# Mutations in a helical minibinder against a DNA-binding protein

A proline, set in the loop between a helix and a strand, marks the binding site on the target, a DNA-binding protein from Pseudomonadota. The helix offers several nonpolar side chains, while the loop and strand offer backbone groups for hydrogen bonding. All structures and binding outcomes described here were computed rather than measured.

Target sequence: MKTVLFEVASLEKVMERTKAALRAGKPDKYAHVSFDSAAHMARIMTPLRWGIVEAMTGAGPLGVRELARRLGRDVSAVHADCAALVTSGVIDRTPEGKYLFPFDHVKVQFDLHARAA

Starting binder, 73 residues: MSEEEKEREKKAFEKLKIILSLLFPEEEAEKILERIKSSGDIWIEMIRNNLDHLLRMLLNNPEKIEELKAKKR

Folding the sequences together gives this model.
Amino acid sequence: MKTVLFEVASLEKVMERTKAALRAGKPDKYAHVSFDSAAHMARIMTPLRWGIVEAMTGAGPLGVRELARRLGRDVSAVHADCAALVTSGVIDRTPEGKYLFPFDHVKVQFDLHARAA
Amino acid sequence: MSEEEKEREKKAFEKLKIILSLLFPEEEAEKILERIKSSGDIWIEMIRNNLDHLLRMLLNNPEKIEELKAKKR
């Protein structure tokens, strides 16, 4: 089972975590998709884009027409959403031009902290 | 070893070298690379769980890449 964790973490935090993993020779337990803030995650992951990720979870590579058919959506609109998801690092594009979300399980977890006084 | 597996391994190795060069001084990067070369299964998992994601984040932030390159000078 291949799990990805959608989280809130800065690029700097991800870099430091990756450096530590490399120094220790110990991969992280899950793959990650990191957003700078909960607001950033909400901006990228619209309801329709979550629908795409849900349809792609465990499905293997899918062409845009097949994905649109599964979703009951316009092909051009699905293509635009998939392109945005690729740019944001949420899904991949294969060499054959298909879209791939290579995970079977998605966790979404992050904390919000009270402001320091 | 299949041709497909050889190509996957080569691409994974190139990703590893890129990330190491951006994150570590050259000497440390070489030491980490040597250690990882003897651990085939571990670095494939490292690519999937750690490196692919970071690489995507960096590609979406080219000014950070330039900052990292400058820091190594």

In the starting model, the binder's third helix ran along the target's loop and strand, and its other helices met the target helix between Leu11 and Arg23. Each mutant was made from, and compared with, the best design up to that point, called the reference. Mutations always refer to the binder.

## 1. I36E, M57L, L58V

Together, I36E, M57L and L58V left predicted binding about the same, and the starting design remained the reference. In binder helix 3, Met57 had packed against target Leu11, Val14 and Ser34, whereas leucine only grazed target Thr87 to Gly89. The shorter Val58 lost touch with target Leu11, and position 36 stayed marginal. New backbone hydrogen bonds, from binder Asn50 to target Thr18 and binder His53 to target Gly89, may have offset the losses.

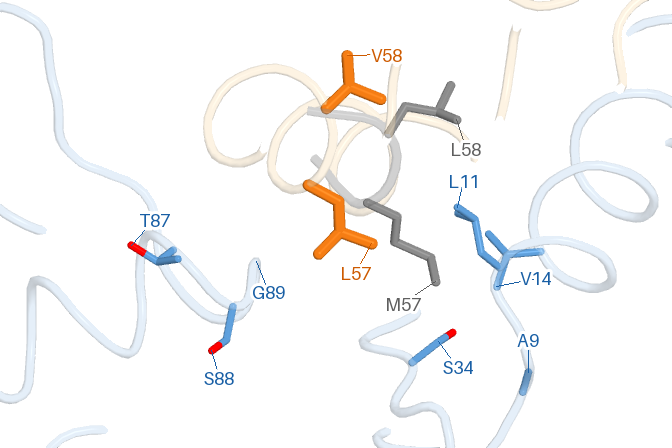
M57L and L58V near target Leu11, Val14, Ser34 and Thr87 to Gly89, with old side chains gray, new ones orange and target residues blue. Here and below, any dashes link polar atoms that lie close in one sampled model; the discussion ignores those that don't recur across predictions.

## 2. L16H, N49I, N60F

The mutant carrying L16H, N49I and N60F was predicted to bind more weakly and was dropped. Asn49, in binder helix 3, had hydrogen-bonded to the backbone of target Asp28 and Ala31. Isoleucine has no polar group for this role and instead packed against target Phe103 in a shifted pose. Because binder positions 16 and 60 had made only glancing contact, N49I was the likeliest cause, though it was not isolated.

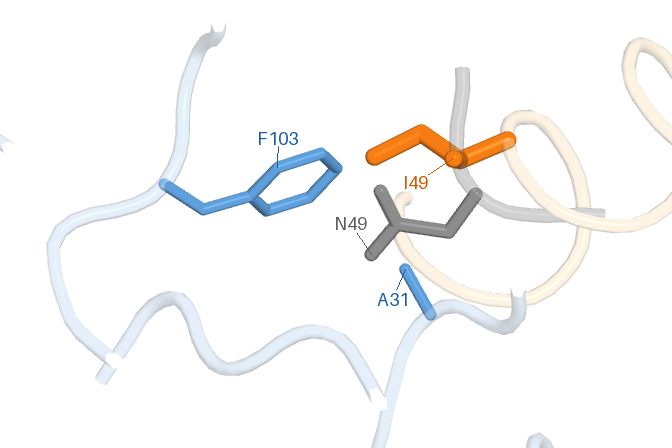
N49I beside target Ala31 and Phe103, with the old binder overlaid on the new pose.

## 3. R56K

R56K alone was predicted to strengthen binding, and this mutant became the reference. Like the arginine before it, lysine in binder helix 3 packed against target Gly89 and formed a salt bridge with target Asp92. Both supply the positive charge that suits this aspartate, and the unchanged contacts did not explain the gain.

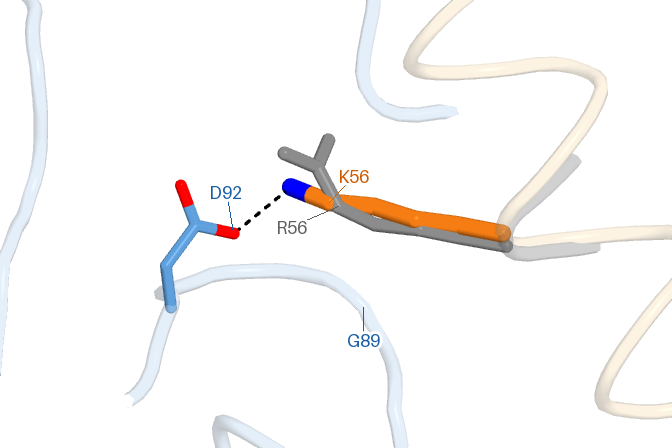
R56K with target Gly89 and Asp92.

## 4. L16Y, L20I, E28D, N49D

Combining L16Y, L20I, E28D and N49D was predicted to weaken binding sharply, so the reference stood. Binder Asp49 traded the hydrogen bonds to the target loop for a salt bridge with target Lys2 and packing on Phe103. Aspartate resembles asparagine in shape but cannot donate hydrogen bonds to backbone carbonyls. Shortening binder Glu28 also removed its salt bridge with target Arg23. Binder Ile20 still met target Leu22, and Tyr16 found no steady partner.

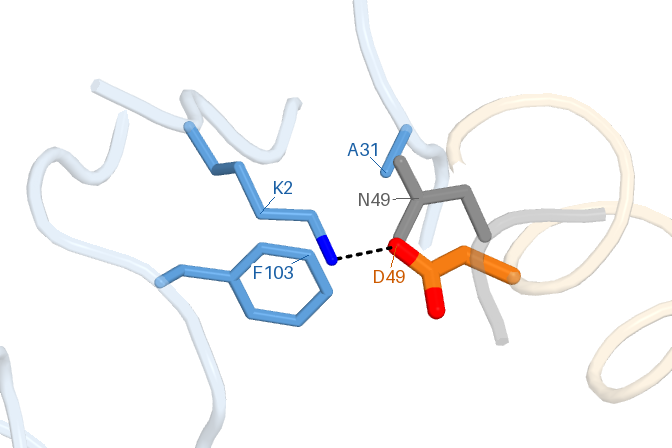
N49D near target Lys2, Ala31 and Phe103, with the old binder overlaid on the new pose.

## 5. L23F, W43L, K71E

With L23F, W43L and K71E, predicted binding strengthened, and all three entered the reference. In binder helix 1, Leu23 had rested on target Met15 and Lys19, and phenylalanine covered Thr18 as well. The broader ring plausibly fitted the nonpolar parts of this helical face better. Binder positions 43 and 71 had no steady target contact before or after, but indirect contributions could not be excluded.

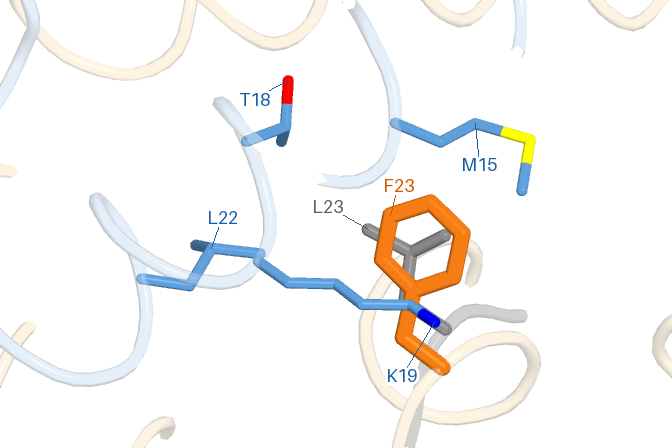
L23F against target Met15, Thr18, Lys19 and Leu22.

## 6. E30Q

E30Q made little difference to predicted binding and was not kept. Neither glutamate nor glutamine at this position in binder helix 2 engaged the target, consistent with the charge being dispensable.

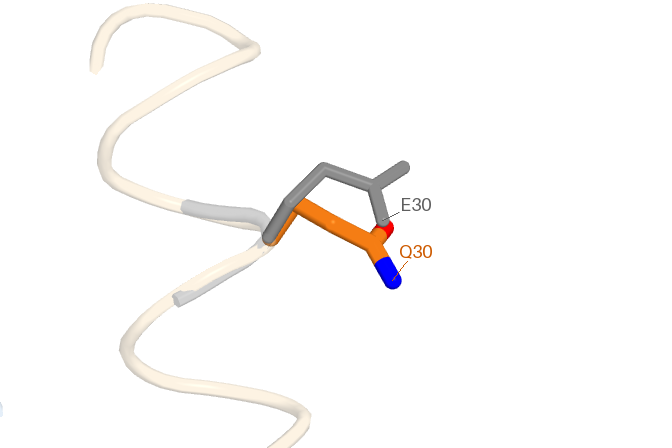
E30Q, with no target residue close enough to be drawn.

## 7. I42M

Predicted binding was essentially unchanged by I42M, and the reference was retained. Ile42, early in binder helix 3, had packed on target Pro27. The longer methionine kept that contact and reached target Gly25, while binder Asn49 gained a hydrogen bond to the backbone of target Lys29. These additions brought no evident benefit.

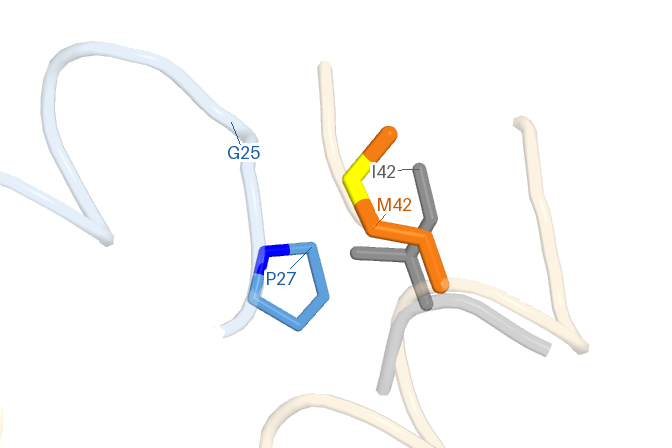
I42M beside target Gly25 and Pro27.

## 8. E28Q, N49W, H53T

A large loss of binding was predicted for E28Q, N49W and H53T, which were discarded. Binder Trp49 abandoned the loop hydrogen bonds and packed on target Ala31, Val90, Ile91, Pro102 and Phe103. Binder His53 had lain along target His32, Val33 and Ser34, but threonine kept only a hydrogen bond to the His32 backbone. Neutral binder Gln28 lost the salt bridge to target Arg23. The new hydrophobic packing apparently could not replace these polar interactions.

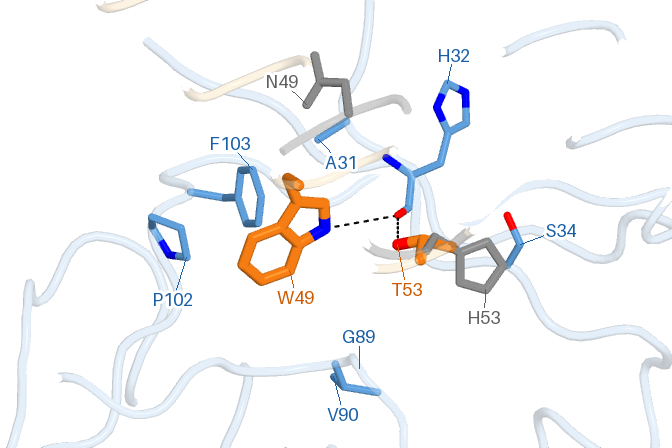
N49W and H53T near target Ala31, His32, Ser34, Val90 and Phe103, with the old binder overlaid on the new pose.

## 9. K11E

K11E had no appreciable effect on predicted binding and was not carried forward. This position in binder helix 1 made no steady target contact with either charge, which probably explained its tolerance.

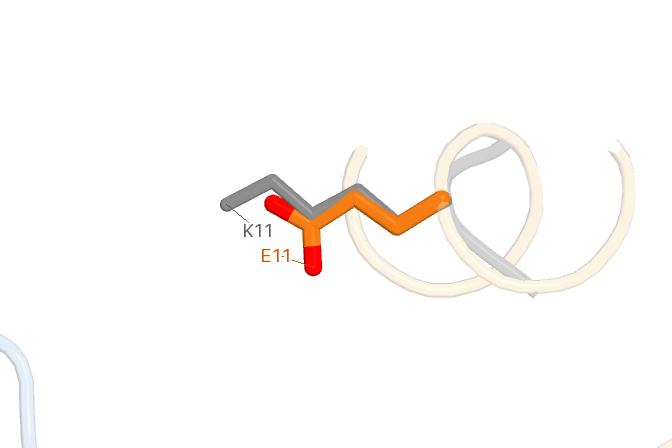
K11E, with no target residue near enough to be shown.

## 10. E45S, R48Y, H53N, K56N

The set E45S, R48Y, H53N and K56N was predicted to weaken binding greatly and was rejected. All four lay in binder helix 3, and the pose shifted. Ser45 lost the contact with target Pro27, which Tyr48 now touched. Asn53 still met target Val33 and Ser34 but no longer His32, and uncharged Asn56 gave up the salt bridge to target Asp92. No single loss could be assigned the effect.

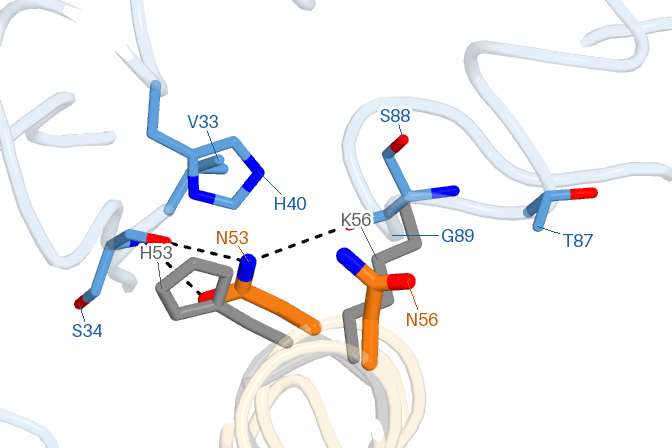
H53N and K56N near target Val33, Ser34 and Thr87 to Gly89, with the old binder overlaid on the new pose.

## 11. I42V

After I42V, predicted binding stayed about level, and the reference did not change. The smaller valine still packed on target Pro27. Together with the methionine mutant, this suggested that the proline accepts nonpolar partners of varied size.

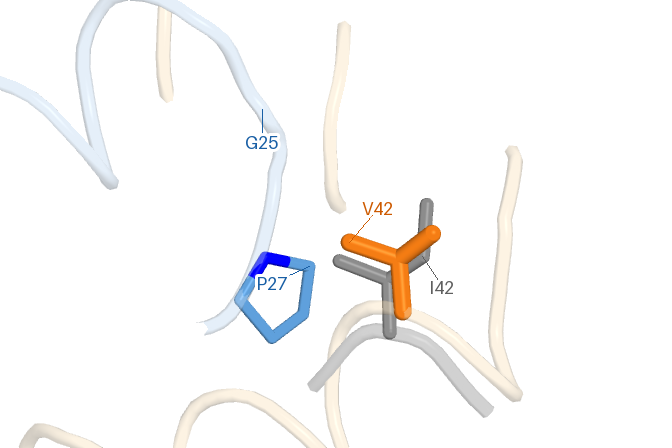
I42V beside target Gly25 and Pro27.

## 12. I32L, R35K, N50G

I32L, R35K and N50G together were predicted to weaken binding markedly and were not adopted. In binder helix 2, Leu32 kept contact with target Arg23 but lost Leu22, while Lys35 preserved the hydrogen bond to the Arg23 backbone. Binder Asn50 had hydrogen-bonded to both the side chain and backbone of target Asp28, and glycine retained neither interaction. Glycine also tends to destabilize helices, making N50G a plausible main cause.

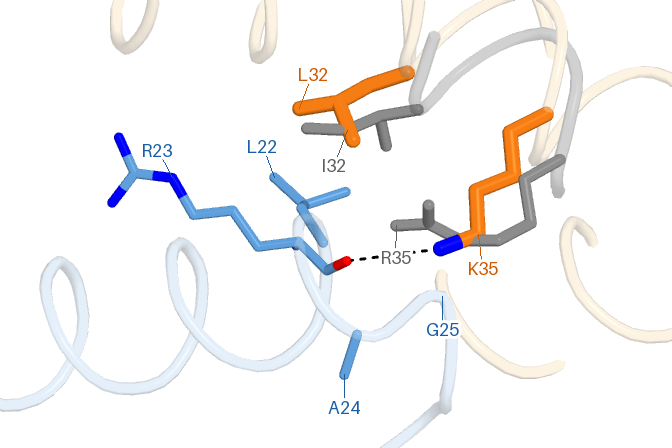
R35K and I32L near target Leu22, Arg23, Ala24 and Gly25.

## 13. F23Y, F24W, L51P, K56H

For F23Y, F24W, L51P and K56H, predicted binding was far weaker, and the reference was kept. The mutant could not be placed reliably on the target, so its contacts were unknown. Previously, binder Phe23, Phe24 and Leu51 had covered the target helix between Met15 and Arg23, and binder Lys56 had paired with target Asp92. Bulkier rings, a proline within helix 3 and the loss of a dependable positive charge could each have contributed.

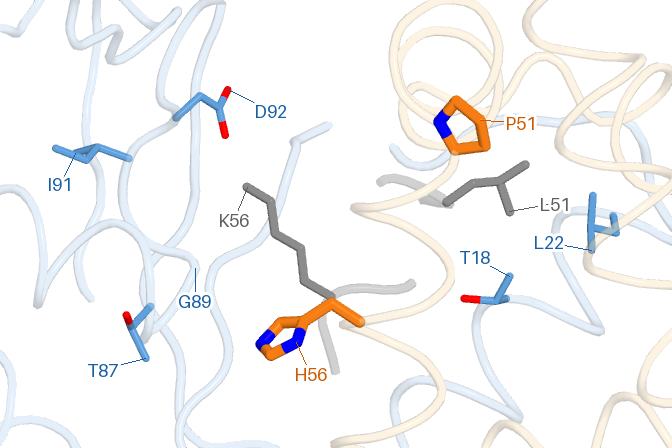
K56H and L51P near target Thr18, Leu22, Gly89 and Asp92, with the mutant overlaid on the earlier design's pose.

## 14. F24A, L51D, M57Q

Binding was predicted to fall steeply with F24A, L51D and M57Q, none of which was retained. Phe24, in a binder loop, had packed on target Lys19, Leu22 and Arg23, and binder Leu51 on Leu22. Neither replacement held a steady contact. Binder Gln57 hydrogen-bonded to the backbone of target Ser34 but left Leu11 and Val14. The pose shifted, probably because small or polar side chains suited the nonpolar helical face poorly.

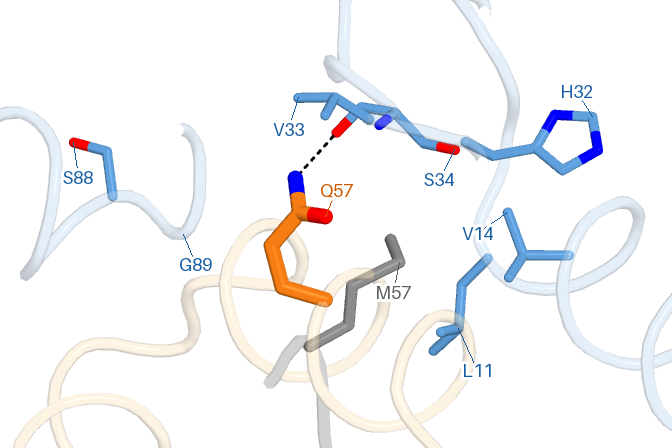
M57Q near target Leu11, Val14, His32, Val33 and Ser34.

## 15. L51P

On its own, L51P was predicted to weaken binding severely, and it was set aside. Position 51 lost its contact with target Leu22, and nearby binder Asn49 stopped packing on target Asp28 and Tyr30. Proline lacks the backbone NH that a helix needs, so distortion of binder helix 3 was a likely explanation. This mutation may also have accounted for much of the loss in mutant 13.

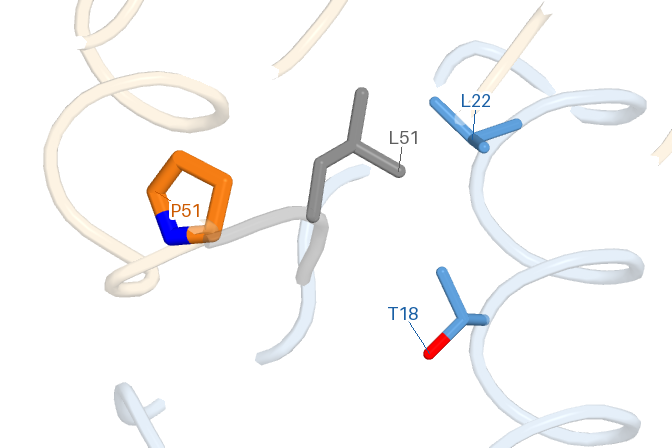
L51P near target Thr18 and Leu22.

## 16. R48Y, N49I, H53A, E67K

The combination of R48Y, N49I, H53A and E67K gave much weaker predicted binding and did not replace the reference. Binder Ile49 again lost the loop hydrogen bonds and settled on target Phe103, while binder Ala53 only brushed target His32. Binder Tyr48 and Lys67 had no steady partners. A new salt bridge between binder Glu45 and target Lys2 evidently did not compensate for the lost hold on the loop and strand.

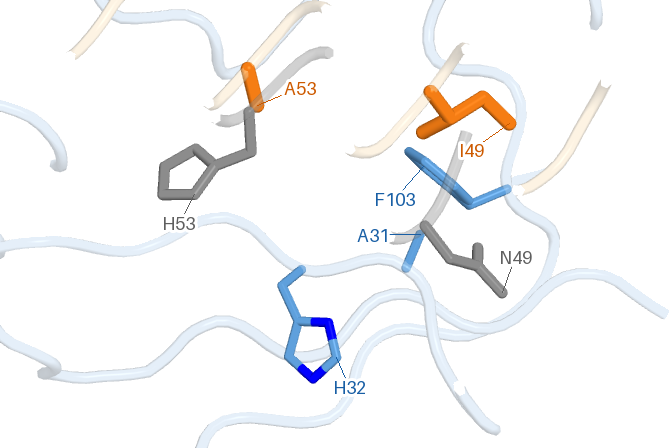
N49I and H53A near target Ala31, His32 and Phe103, with the old binder overlaid on the new pose.

## 17. F13K, D41E, I42M, I47A

F13K, D41E, I42M and I47A were jointly predicted to strengthen binding, and this mutant became the reference. Only binder position 42 held a steady target contact, packing on Pro27 as before, and I42M alone had been neutral. Binder Leu51 even lost its contact with target Leu22. The contacts did not explain the gain, which may have arisen within the binder itself.

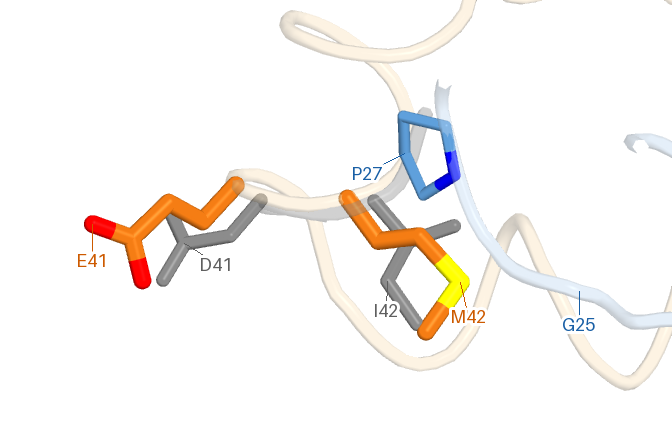
I42M and D41E near target Gly25 and Pro27.

## 18. M42A, N49F, K64R

Introducing M42A, N49F and K64R was predicted to weaken binding substantially, leaving the reference in place. Binder Ala42 no longer reached target Pro27, whereas Arg64 in binder helix 4 preserved the salt bridge with target Glu12 and the packing on Leu11 and Met15. Binder Phe49 exchanged the loop hydrogen bonds for packing on target Ala31, Val33 and Phe103, and the pose shifted. As with the other replacements of Asn49, losing the amide probably mattered.

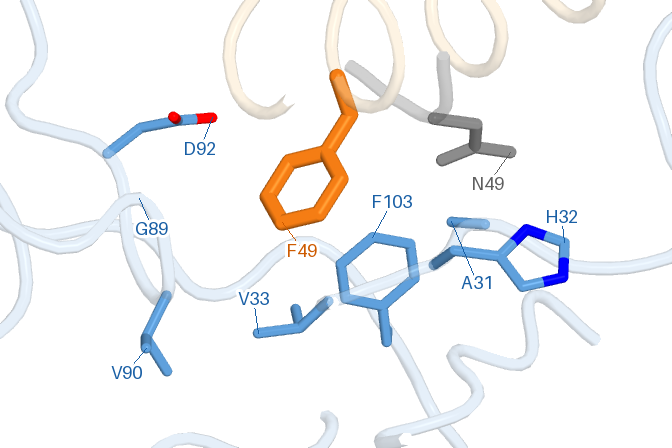
N49F near target Ala31, His32, Val33 and Phe103, with the old binder overlaid on the new pose.

## 19. R48I

The single mutation R48I was predicted to weaken binding strongly and was not kept. In the current reference, binder Arg48 packed against target Lys2 and Phe103, and the shorter isoleucine reached neither. Binder Asp52 now lay near the like-charged target Asp92, and binder Met42, Met46 and Asn49 lost contacts with the target loop. Arginine may have provided both reach and a positive charge that tempered this repulsion.

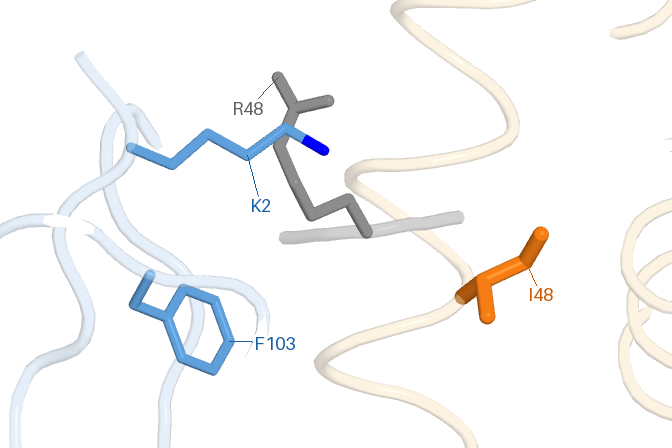
R48I near target Lys2 and Phe103.

## Final design

Mutant 17 was the best design overall, carrying F13K, L23F, D41E, I42M, W43L, I47A, R56K and K71E. It was predicted to bind far more strongly than the starting design, and its interface was modelled with confidence.

Final sequence: MSEEEKEREKKAKEKLKIILSLFFPEEEAEKILERIKSSGEMLIEMARNNLDHLLKMLLNNPEKIEELKAEKR

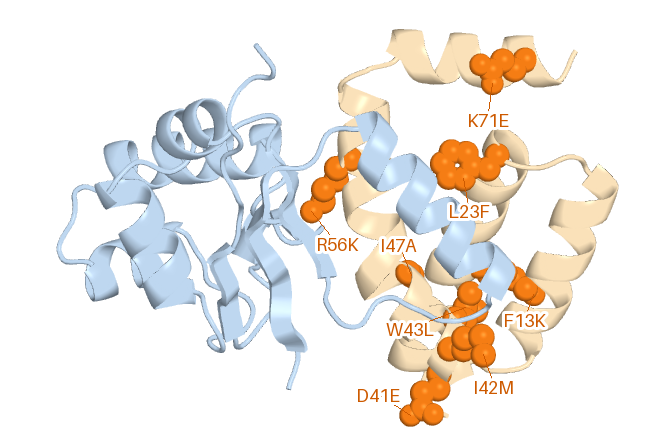
The final complex, with the target pale blue, the binder pale orange and side chains that differ from the start as orange spheres.

## What the predictions favored

Along the target's loop and strand, the predictions favored polar side chains on an intact binder helix 3: Asn49 for the backbone of target Asp28 and Ala31, Asn50 for target Asp28, and His53 for target His32 to Ser34. Every mutant that replaced one of these had weaker predicted binding, although each also carried other mutations.

The target helix favored nonpolar cover, notably from binder Phe23 and Phe24, with binder Leu20, Ile32, Met46 and Leu54 alongside. Target Pro27 accepted isoleucine, methionine or valine at binder position 42, and some packing on target Leu11 could be lost at little predicted cost.

Around the edges, the best design paired binder Glu28 with target Arg23, binder Lys64 with target Glu12, and binder Lys56 with target Asp92, where lysine was preferred to arginine. It also kept the long Arg48 beside target Lys2 and Phe103.

The clearest changes to avoid were proline at binder position 51 and isoleucine at 48. The predictions also disfavored mutants that stripped nonpolar cover from target Leu22 at several positions at once, or that traded the backbone hydrogen bonds of binder Asn49 for hydrophobic bulk or a negative charge.